# Minibinder variants against SecB

The target was the protein-export protein SecB from Saccharophagus degradans.

Target sequence: MSEENTTNNEAAAAEGKAPAGFGIKRVFTKDLSFEVPAGLGAFSLQGQPNVGQDLNTQINRVDDTHYEVVLKVTVTVKMGEDKVAFLAEVHQAGIFQVVGIEGPQLQQVLSTACPQILFPYVRETIDSLAVRGGFAPVLLPQINFDALFVQAVAQAKAQADSQAEADA

Starting binder: GRVLMLVPLKKYKKALERVREVIREKAGDPDARVYFIMLPAPDGDMDEASMEVEWDEGLVPKEDVIAVLREYQ

In silico complex, binder last:
């Protein structure tokens, strides 16, 4: 049992996608805004809070082995139908060193593992701002970046197939 | 740099956009870091907002940012 477990772990590590070098070099907030459009009137708004969330990831190559991944999250909290209590926008960035993978595997890491690492920083920043503004924390739910990546790839293929059919 | 100033509530959005633009133009970097936090004014009336703006030291003189914000007061 222990020899079999050791062999399986070694084979998995040898065949796995673990990059030879993956490092988090920096994590920083690239842009930040928090707004309370109604001012003090925000505390008189009534109704059930409704949280809207928009998420976008931008990837920039810094050099041969370093990539900047920017996770952009906008949160809008409305009371009732359309009255905005507050909104926040956070652009959370990381500089990642990735060595030993390339092409589709590299794109997948930068689009899944990297934003997954950045997201807790965004959640904490937004909750801190909400509390600082006198509101309850938002507590953004967990995001499955792997599922988002699969969905994005499928949509890009569907778009490309539709364009090819139209051009034919 | 950092400033904290009161502006009229109805003007806060234009003030935010203008300050961000000025900081990034003077820094020569359209992605220069600008933190913007607008809260209800703790000592002001219902028509005021407290605006906190923070940017990297040395990029823009504080006096230039203050001057921009004063145009909205």
């Amino acid at each position: 049992m222990s020899e079999e477990n050791t062999t399986n772990n070694e084979a998995a590590a040898a065949e796995g996608k673990a990059p030879a070098g993956f490092g988090i070099k920096r994590v920083f907030t690239k842009d930040l805004s928090f707004e309370v459009p109604a001012g003090l009137g925000a505390f008189s708004l009534q109704g059930q809070p409704n949280v809207g969330q928009d998420l976008n990831t931008q990837i920039n190559r810094v050099d041969d082995t370093h990539y900047e991944v920017v996770l952009k999250v906008t949160v809008t909290v409305k009371m009732g139908e359309d009255k905005v209590a507050f909104l926040a926008e956070v652009h959370q960035a990381g500089i990642f060193q990735v060595v030993g993978i390339e092409g589709p595997q590299l794109q997948q890491v930068l689009s899944t593992a990297c934003p997954q690492i950045l997201f807790p920083y965004v959640r904490e920043t937004i909750d801190s701002l909400a509390v600082r503004g006198g509101f309850a924390p938002v507590l953004l739910p967990q995001i499955n970046f792997d599922a988002l990546f699969v969905q994005a790839v499928a949509q890009a293929k569907a778009q490309a197939d539709s364009q090819a059919e139209a051009d034919a | 740099g950092r400033v904290l100033m009161l502006v009229p509530l109805k003007k806060y959005k234009k003030a935010l956009e203008r300050v961000r633009e000025v900081i990034r133009e003077k820094a020569g970097d359209p992605d220069a870091r600008v933190y913007f936090i607008m809260l209800p004014a703790p000592d002001g009336d219902m028509d005021e907002a407290s605006m906190e703006v923070e940017w990297d030291e040395g990029l823009v003189p504080k006096e230039d940012v203050i001057a921009v914000l004063r145009e909205y007061q």

All structures and outcomes below were predicted computationally, and none was tested in an experiment.

## Design 1: M46E and E52R

In the starting binder, loop residue M46 lay against SecB L40, and E52 in strand 3 formed a salt bridge with SecB R132. Replacing both made predicted binding far weaker, and no reliable complex emerged. Repulsion between the arginines was a plausible cause, although the charge introduced beside SecB L40 may also have contributed.

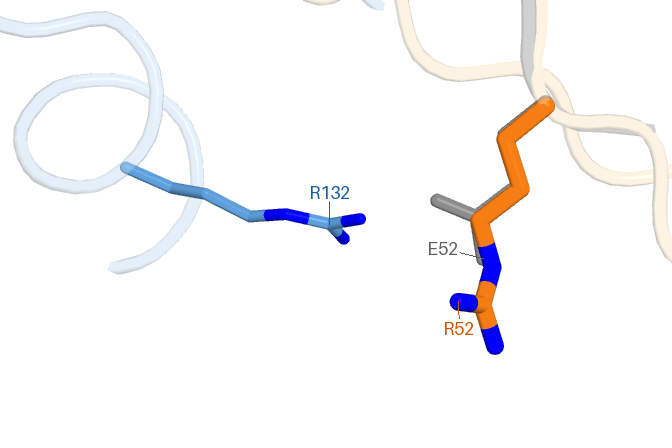
E52R near SecB R132, overlaid on the earlier pose, with the old side chain gray, the new one orange and the target residue blue. The close-ups each come from a single predicted structure, whose polar contacts are dashed; the discussion ignores those that don't recur across predictions.

## Design 2: D45W

Binder loop residue D45 only grazed SecB L40. The tryptophan variant was a much poorer predicted binder than the start, with no dependable binding mode. So slight a contact did not explain this; the loop may have needed aspartate for its shape.

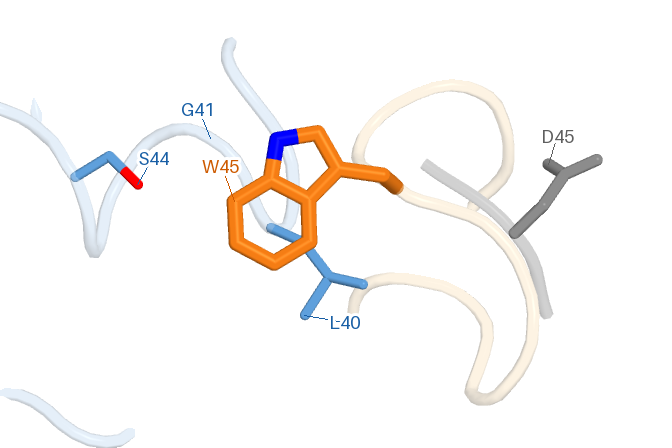
D45W overlaid on the earlier pose, with SecB L40, G41 and S44.

## Design 3: Y35T

Y35, in binder strand 2, rested on SecB T29 and L32. With threonine, the design was expected to bind far more weakly than the start, and its placement was uncertain. Threonine suits strands, but probably could not cover the same surface as the ring.

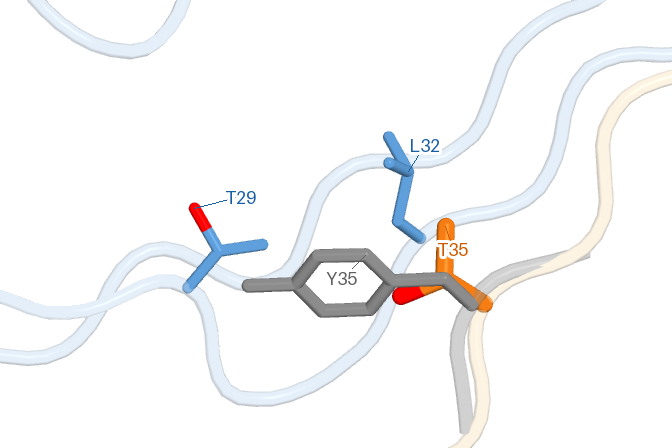
Y35T overlaid on the earlier pose, with SecB T29 and L32.

## Design 4: F36I

F36, also in binder strand 2, formed backbone hydrogen bonds with SecB L32 and F34 and lay against SecB S33 and E35. Predicted binding was stronger with isoleucine, making this the best design so far, and F36I was carried forward.

The backbone bonds remained, the packing against SecB S33 and E35 disappeared, and binder I37 gained contact with SecB L32. A beta-branched residue may have steadied the pairing between the two proteins' strands.

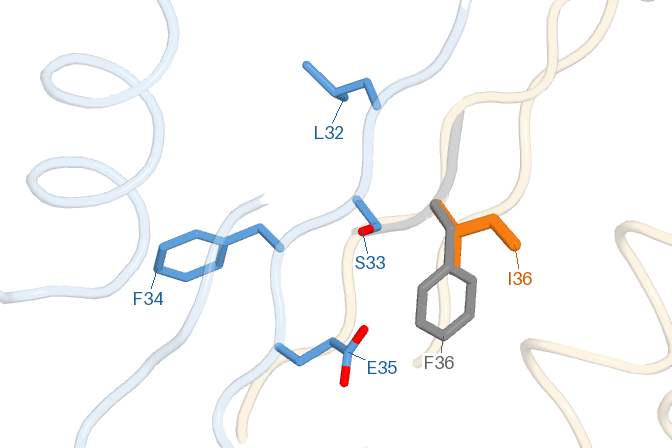
F36I with SecB L32, S33, F34 and E35.

## Design 5: Y35G

This replacement removed the binder ring that covered SecB T29 and L32. The result was a poorer predicted binder than design 4. Glycine only brushed SecB L32, suggesting that the lost packing mattered, though the contacts did not explain why it cost less than threonine had.

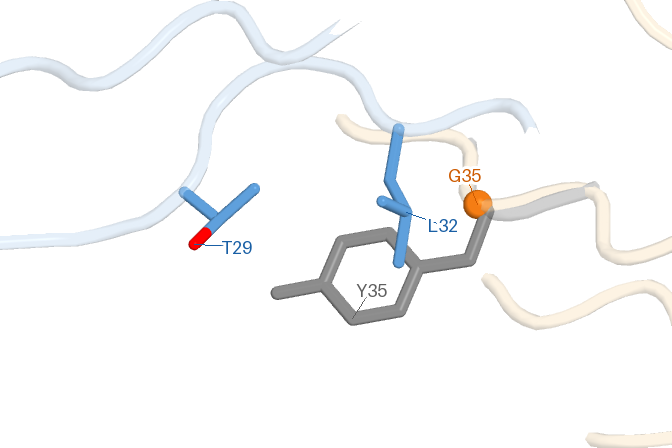
Y35G with SecB T29 and L32.

## Design 6: L39N and P40M

In binder strand 2, L39 touched SecB F34, while P40 nestled among SecB V36, G39, L40 and F43. Predicted binding fell far below that of design 4, leaving no trustworthy pose. Polar asparagine may have suited this hydrophobic surface poorly, or methionine may not have fitted where compact proline did.

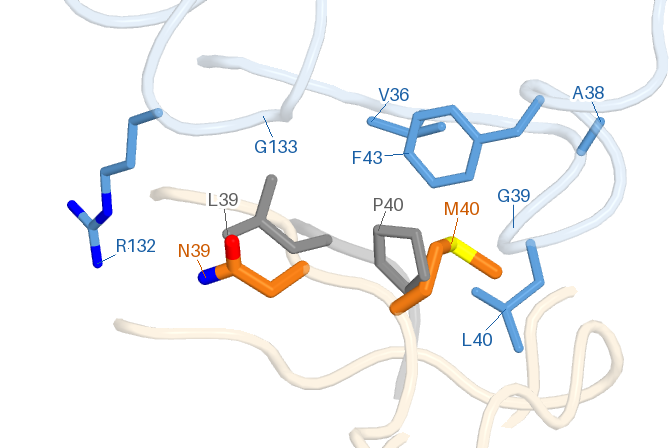
P40M and L39N overlaid on the earlier pose, with SecB residues including V36, G39, L40 and F43.

## Design 7: L16T and Y35L

L16 in binder helix 1 leaned on SecB E35, and binder Y35 on SecB T29 and L32. The double replacement was expected to be a much weaker binder than design 4, and could not be placed reliably. Both side chains shrank, so lost packing at either site could have been responsible.

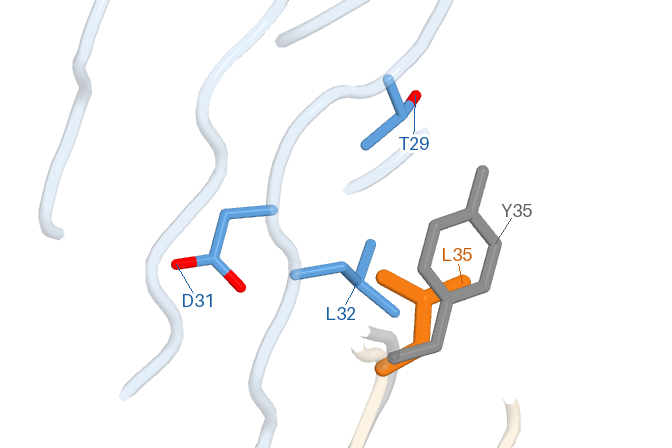
Y35L overlaid on the earlier pose, with SecB T29, D31 and L32.

## Design 8: L16R and D45M

Binder L16 contacted SecB E35, whereas binder D45 scarcely reached SecB L40. Together, the replacements gave a far poorer predicted binder than design 4, without a convincing pose. Arginine can pair with glutamate but may have been too bulky here; losing the loop aspartate was another possible cause.

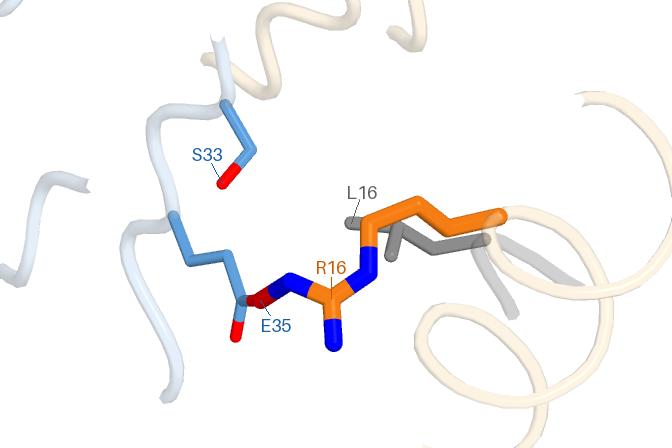
L16R with SecB S33 and E35.

## Design 9: Y12R and M46P

Y12 in binder helix 1 hydrogen-bonded to SecB E35 and lay against both it and SecB P37. Binder M46 touched SecB L40. Predicted binding was weaker than for design 4.

The new arginine formed a salt bridge with SecB E35 and still touched SecB P37, as binder L9 now did too, while the proline made no lasting contact. Binder K13 lost its bridge to SecB E35, and binder M38 lost its backbone bond and packing with SecB V36. The new ion pair thus seemed to displace an existing one.

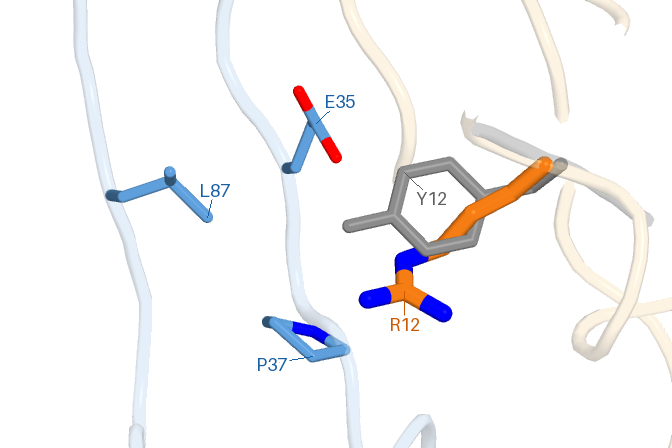
Y12R with SecB E35, P37 and L87.

## Design 10: A32M

A32, in the binder loop before strand 2, made only glancing contact with SecB K30. Methionine made the design a much poorer predicted binder than design 4. It found no stable partner, binder I37 lost contact with SecB L32, and binder M38 lost its backbone bond to SecB V36. Extra bulk in the loop may have shifted the adjoining strand.

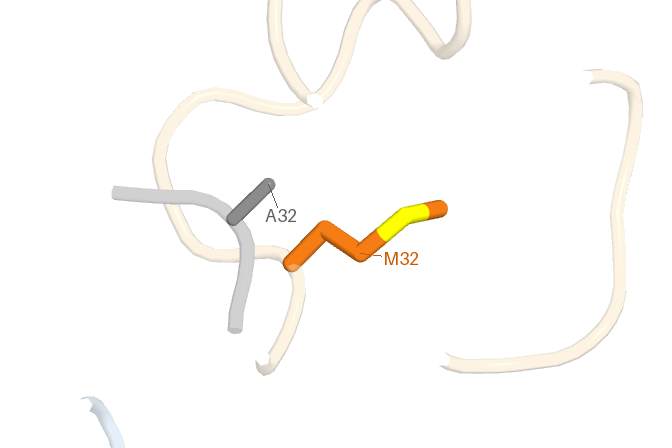
A32M, with no SecB residue near enough to be drawn.

## Design 11: L9A

L9 in binder helix 1 sat against the SecB loop at A38 and G39. With alanine, predicted binding was far weaker than for design 4, and the pose became uncertain. A methyl group was probably too short to brace the helix against that loop.

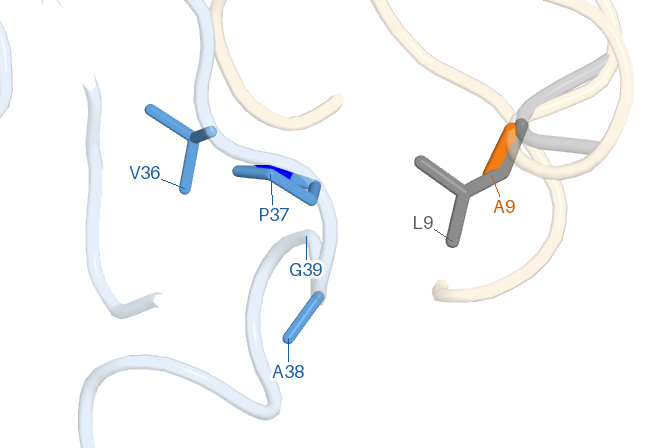
L9A with SecB V36, P37, A38 and G39.

## Design 12: Y12R

Binder Y12, which engaged SecB E35 and P37, was now replaced alone. This variant was expected to be a weaker binder than design 4. Arginine again touched SecB P37 and bridged to SecB E35, while binder K13 lost its bridge. Binder L9 and I37 also lost contact with SecB A38 and L32, respectively. The exchanged salt bridge apparently did not compensate for looser packing.

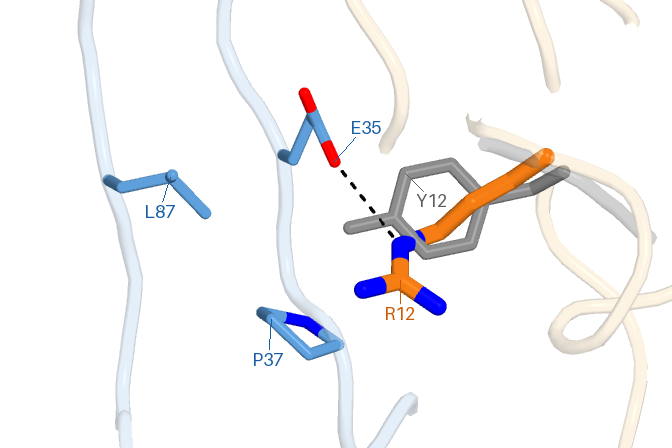
Y12R with SecB E35, P37 and L87.

## Design 13: V34I

Binder loop residue V34 lightly touched SecB K30, D31 and L32. Predicted binding was essentially unchanged, and design 4 remained the best design so far. Isoleucine formed a backbone hydrogen bond with SecB L32, but its extra carbon seemed to add no useful packing.

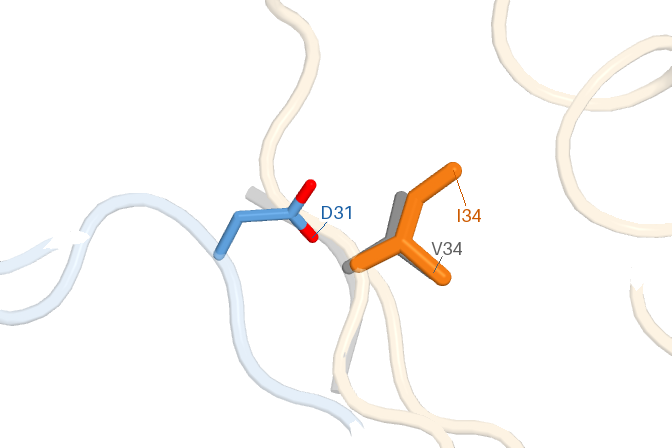
V34I with SecB D31.

## Design 14: I37K

I37 in binder strand 2 fitted between the SecB strand at L32 and F34 and the SecB helix at L129 and R132. Lysine produced a far poorer predicted binder than design 4, with no reliable complex. It would probably have buried a positive charge among hydrophobic residues and beside an arginine.

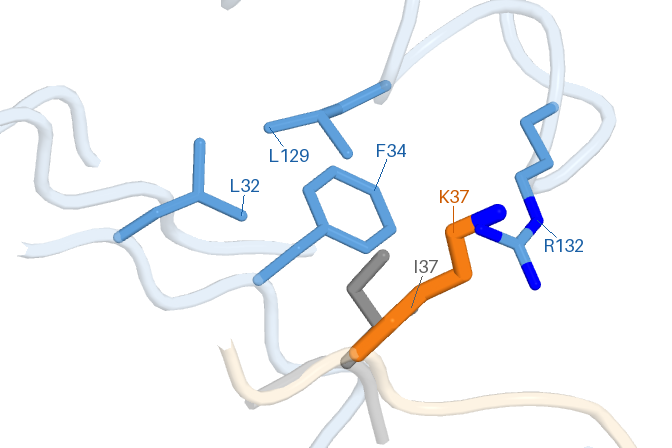
I37K overlaid on the earlier pose, with SecB L32, F34, L129 and R132.

## Design 15: Y35F

This replacement removed the hydroxyl from the binder ring resting on SecB T29 and L32. It gave a better predicted binder than design 4, so Y35F joined F36I in the best design so far.

Phenylalanine kept both contacts and added SecB D31. Binder R33 gained a hydrogen bond to the SecB T29 backbone, although binder I37 lost contact with SecB L32. Given the smaller residues tried here, the ring appeared to matter and may have settled better without its hydroxyl.

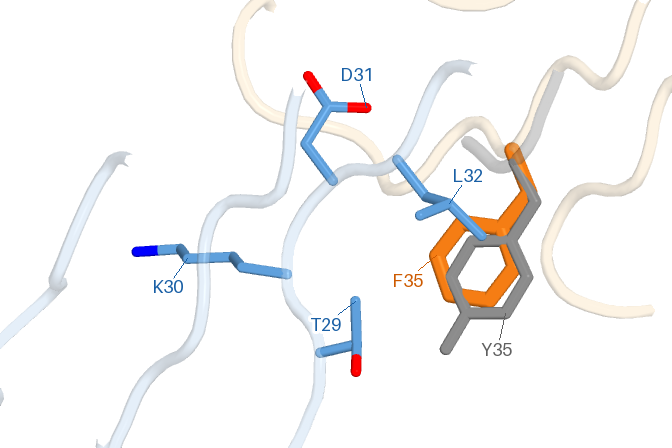
Y35F with SecB T29, K30, D31 and L32.

## Design 16: L4V and M46P

L4 in binder strand 1 had no persistent target contact, while binder M46 lay against SecB L40. Predicted binding was stronger than for design 15, and both replacements were kept.

Valine likewise made no lasting contact, proline only skimmed SecB L40, and binder I37 regained SecB L32. Contacts at the replaced positions did not explain the gain. Altered internal packing or a stiffer loop might have helped, but neither replacement was tried alone.

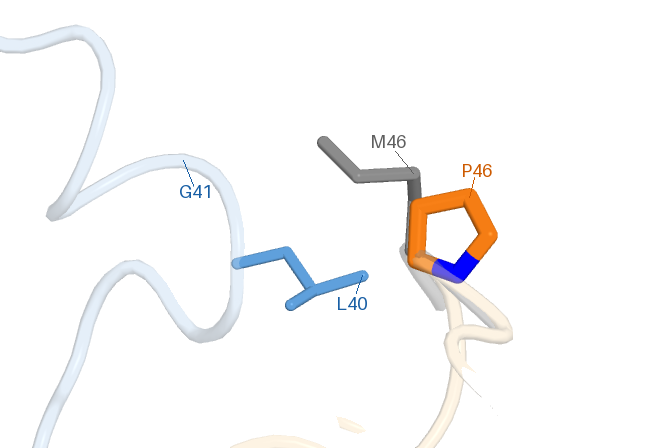
M46P with SecB L40 and G41.

## What the predictions favored

Design 16, carrying L4V, Y35F, F36I and M46P, was the best overall and a far better predicted binder than the start, with a confidently modelled interface.

Final binder: GRVVMLVPLKKYKKALERVREVIREKAGDPDARVFIIMLPAPDGDPDEASMEVEWDEGLVPKEDVIAVLREYQ

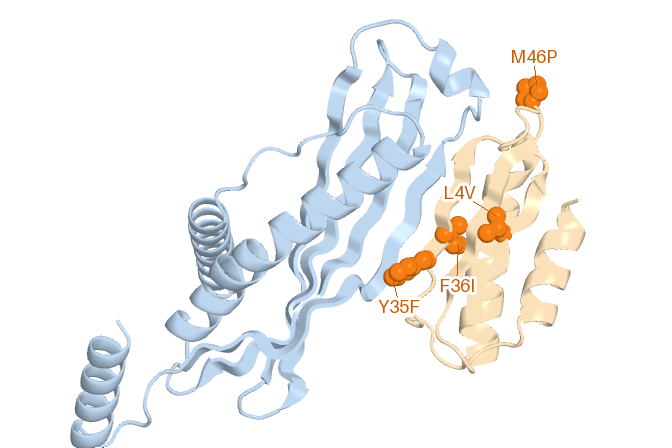
The final complex, with SecB pale blue, the binder pale orange and side chains differing from the start as orange spheres.

The predictions favored a binder strand paired backbone to backbone with SecB L32, F34 and V36, through binder I36 and M38. Along that binder strand, they preferred phenylalanine at 35 and beta-branched isoleucine at 36, with nonpolar I37, L39 and compact P40 covering the target's hydrophobic surface.

In helix 1, the best binder kept leucines at 9 and 16 for packing, with Y12 and K13 as polar partners for SecB E35. Salt bridges also linked binder R24 to SecB D31 and binder E52 to SecB R132.

The predictions argued against small side chains at binder positions 9 and 35, arginine at 12, lysine at 37, and bulky loop residues at 32 and 45. Replacing binder L16, L39 or P40, or reversing the charge of binder E52, also looked unfavorable, though that evidence came only from paired replacements.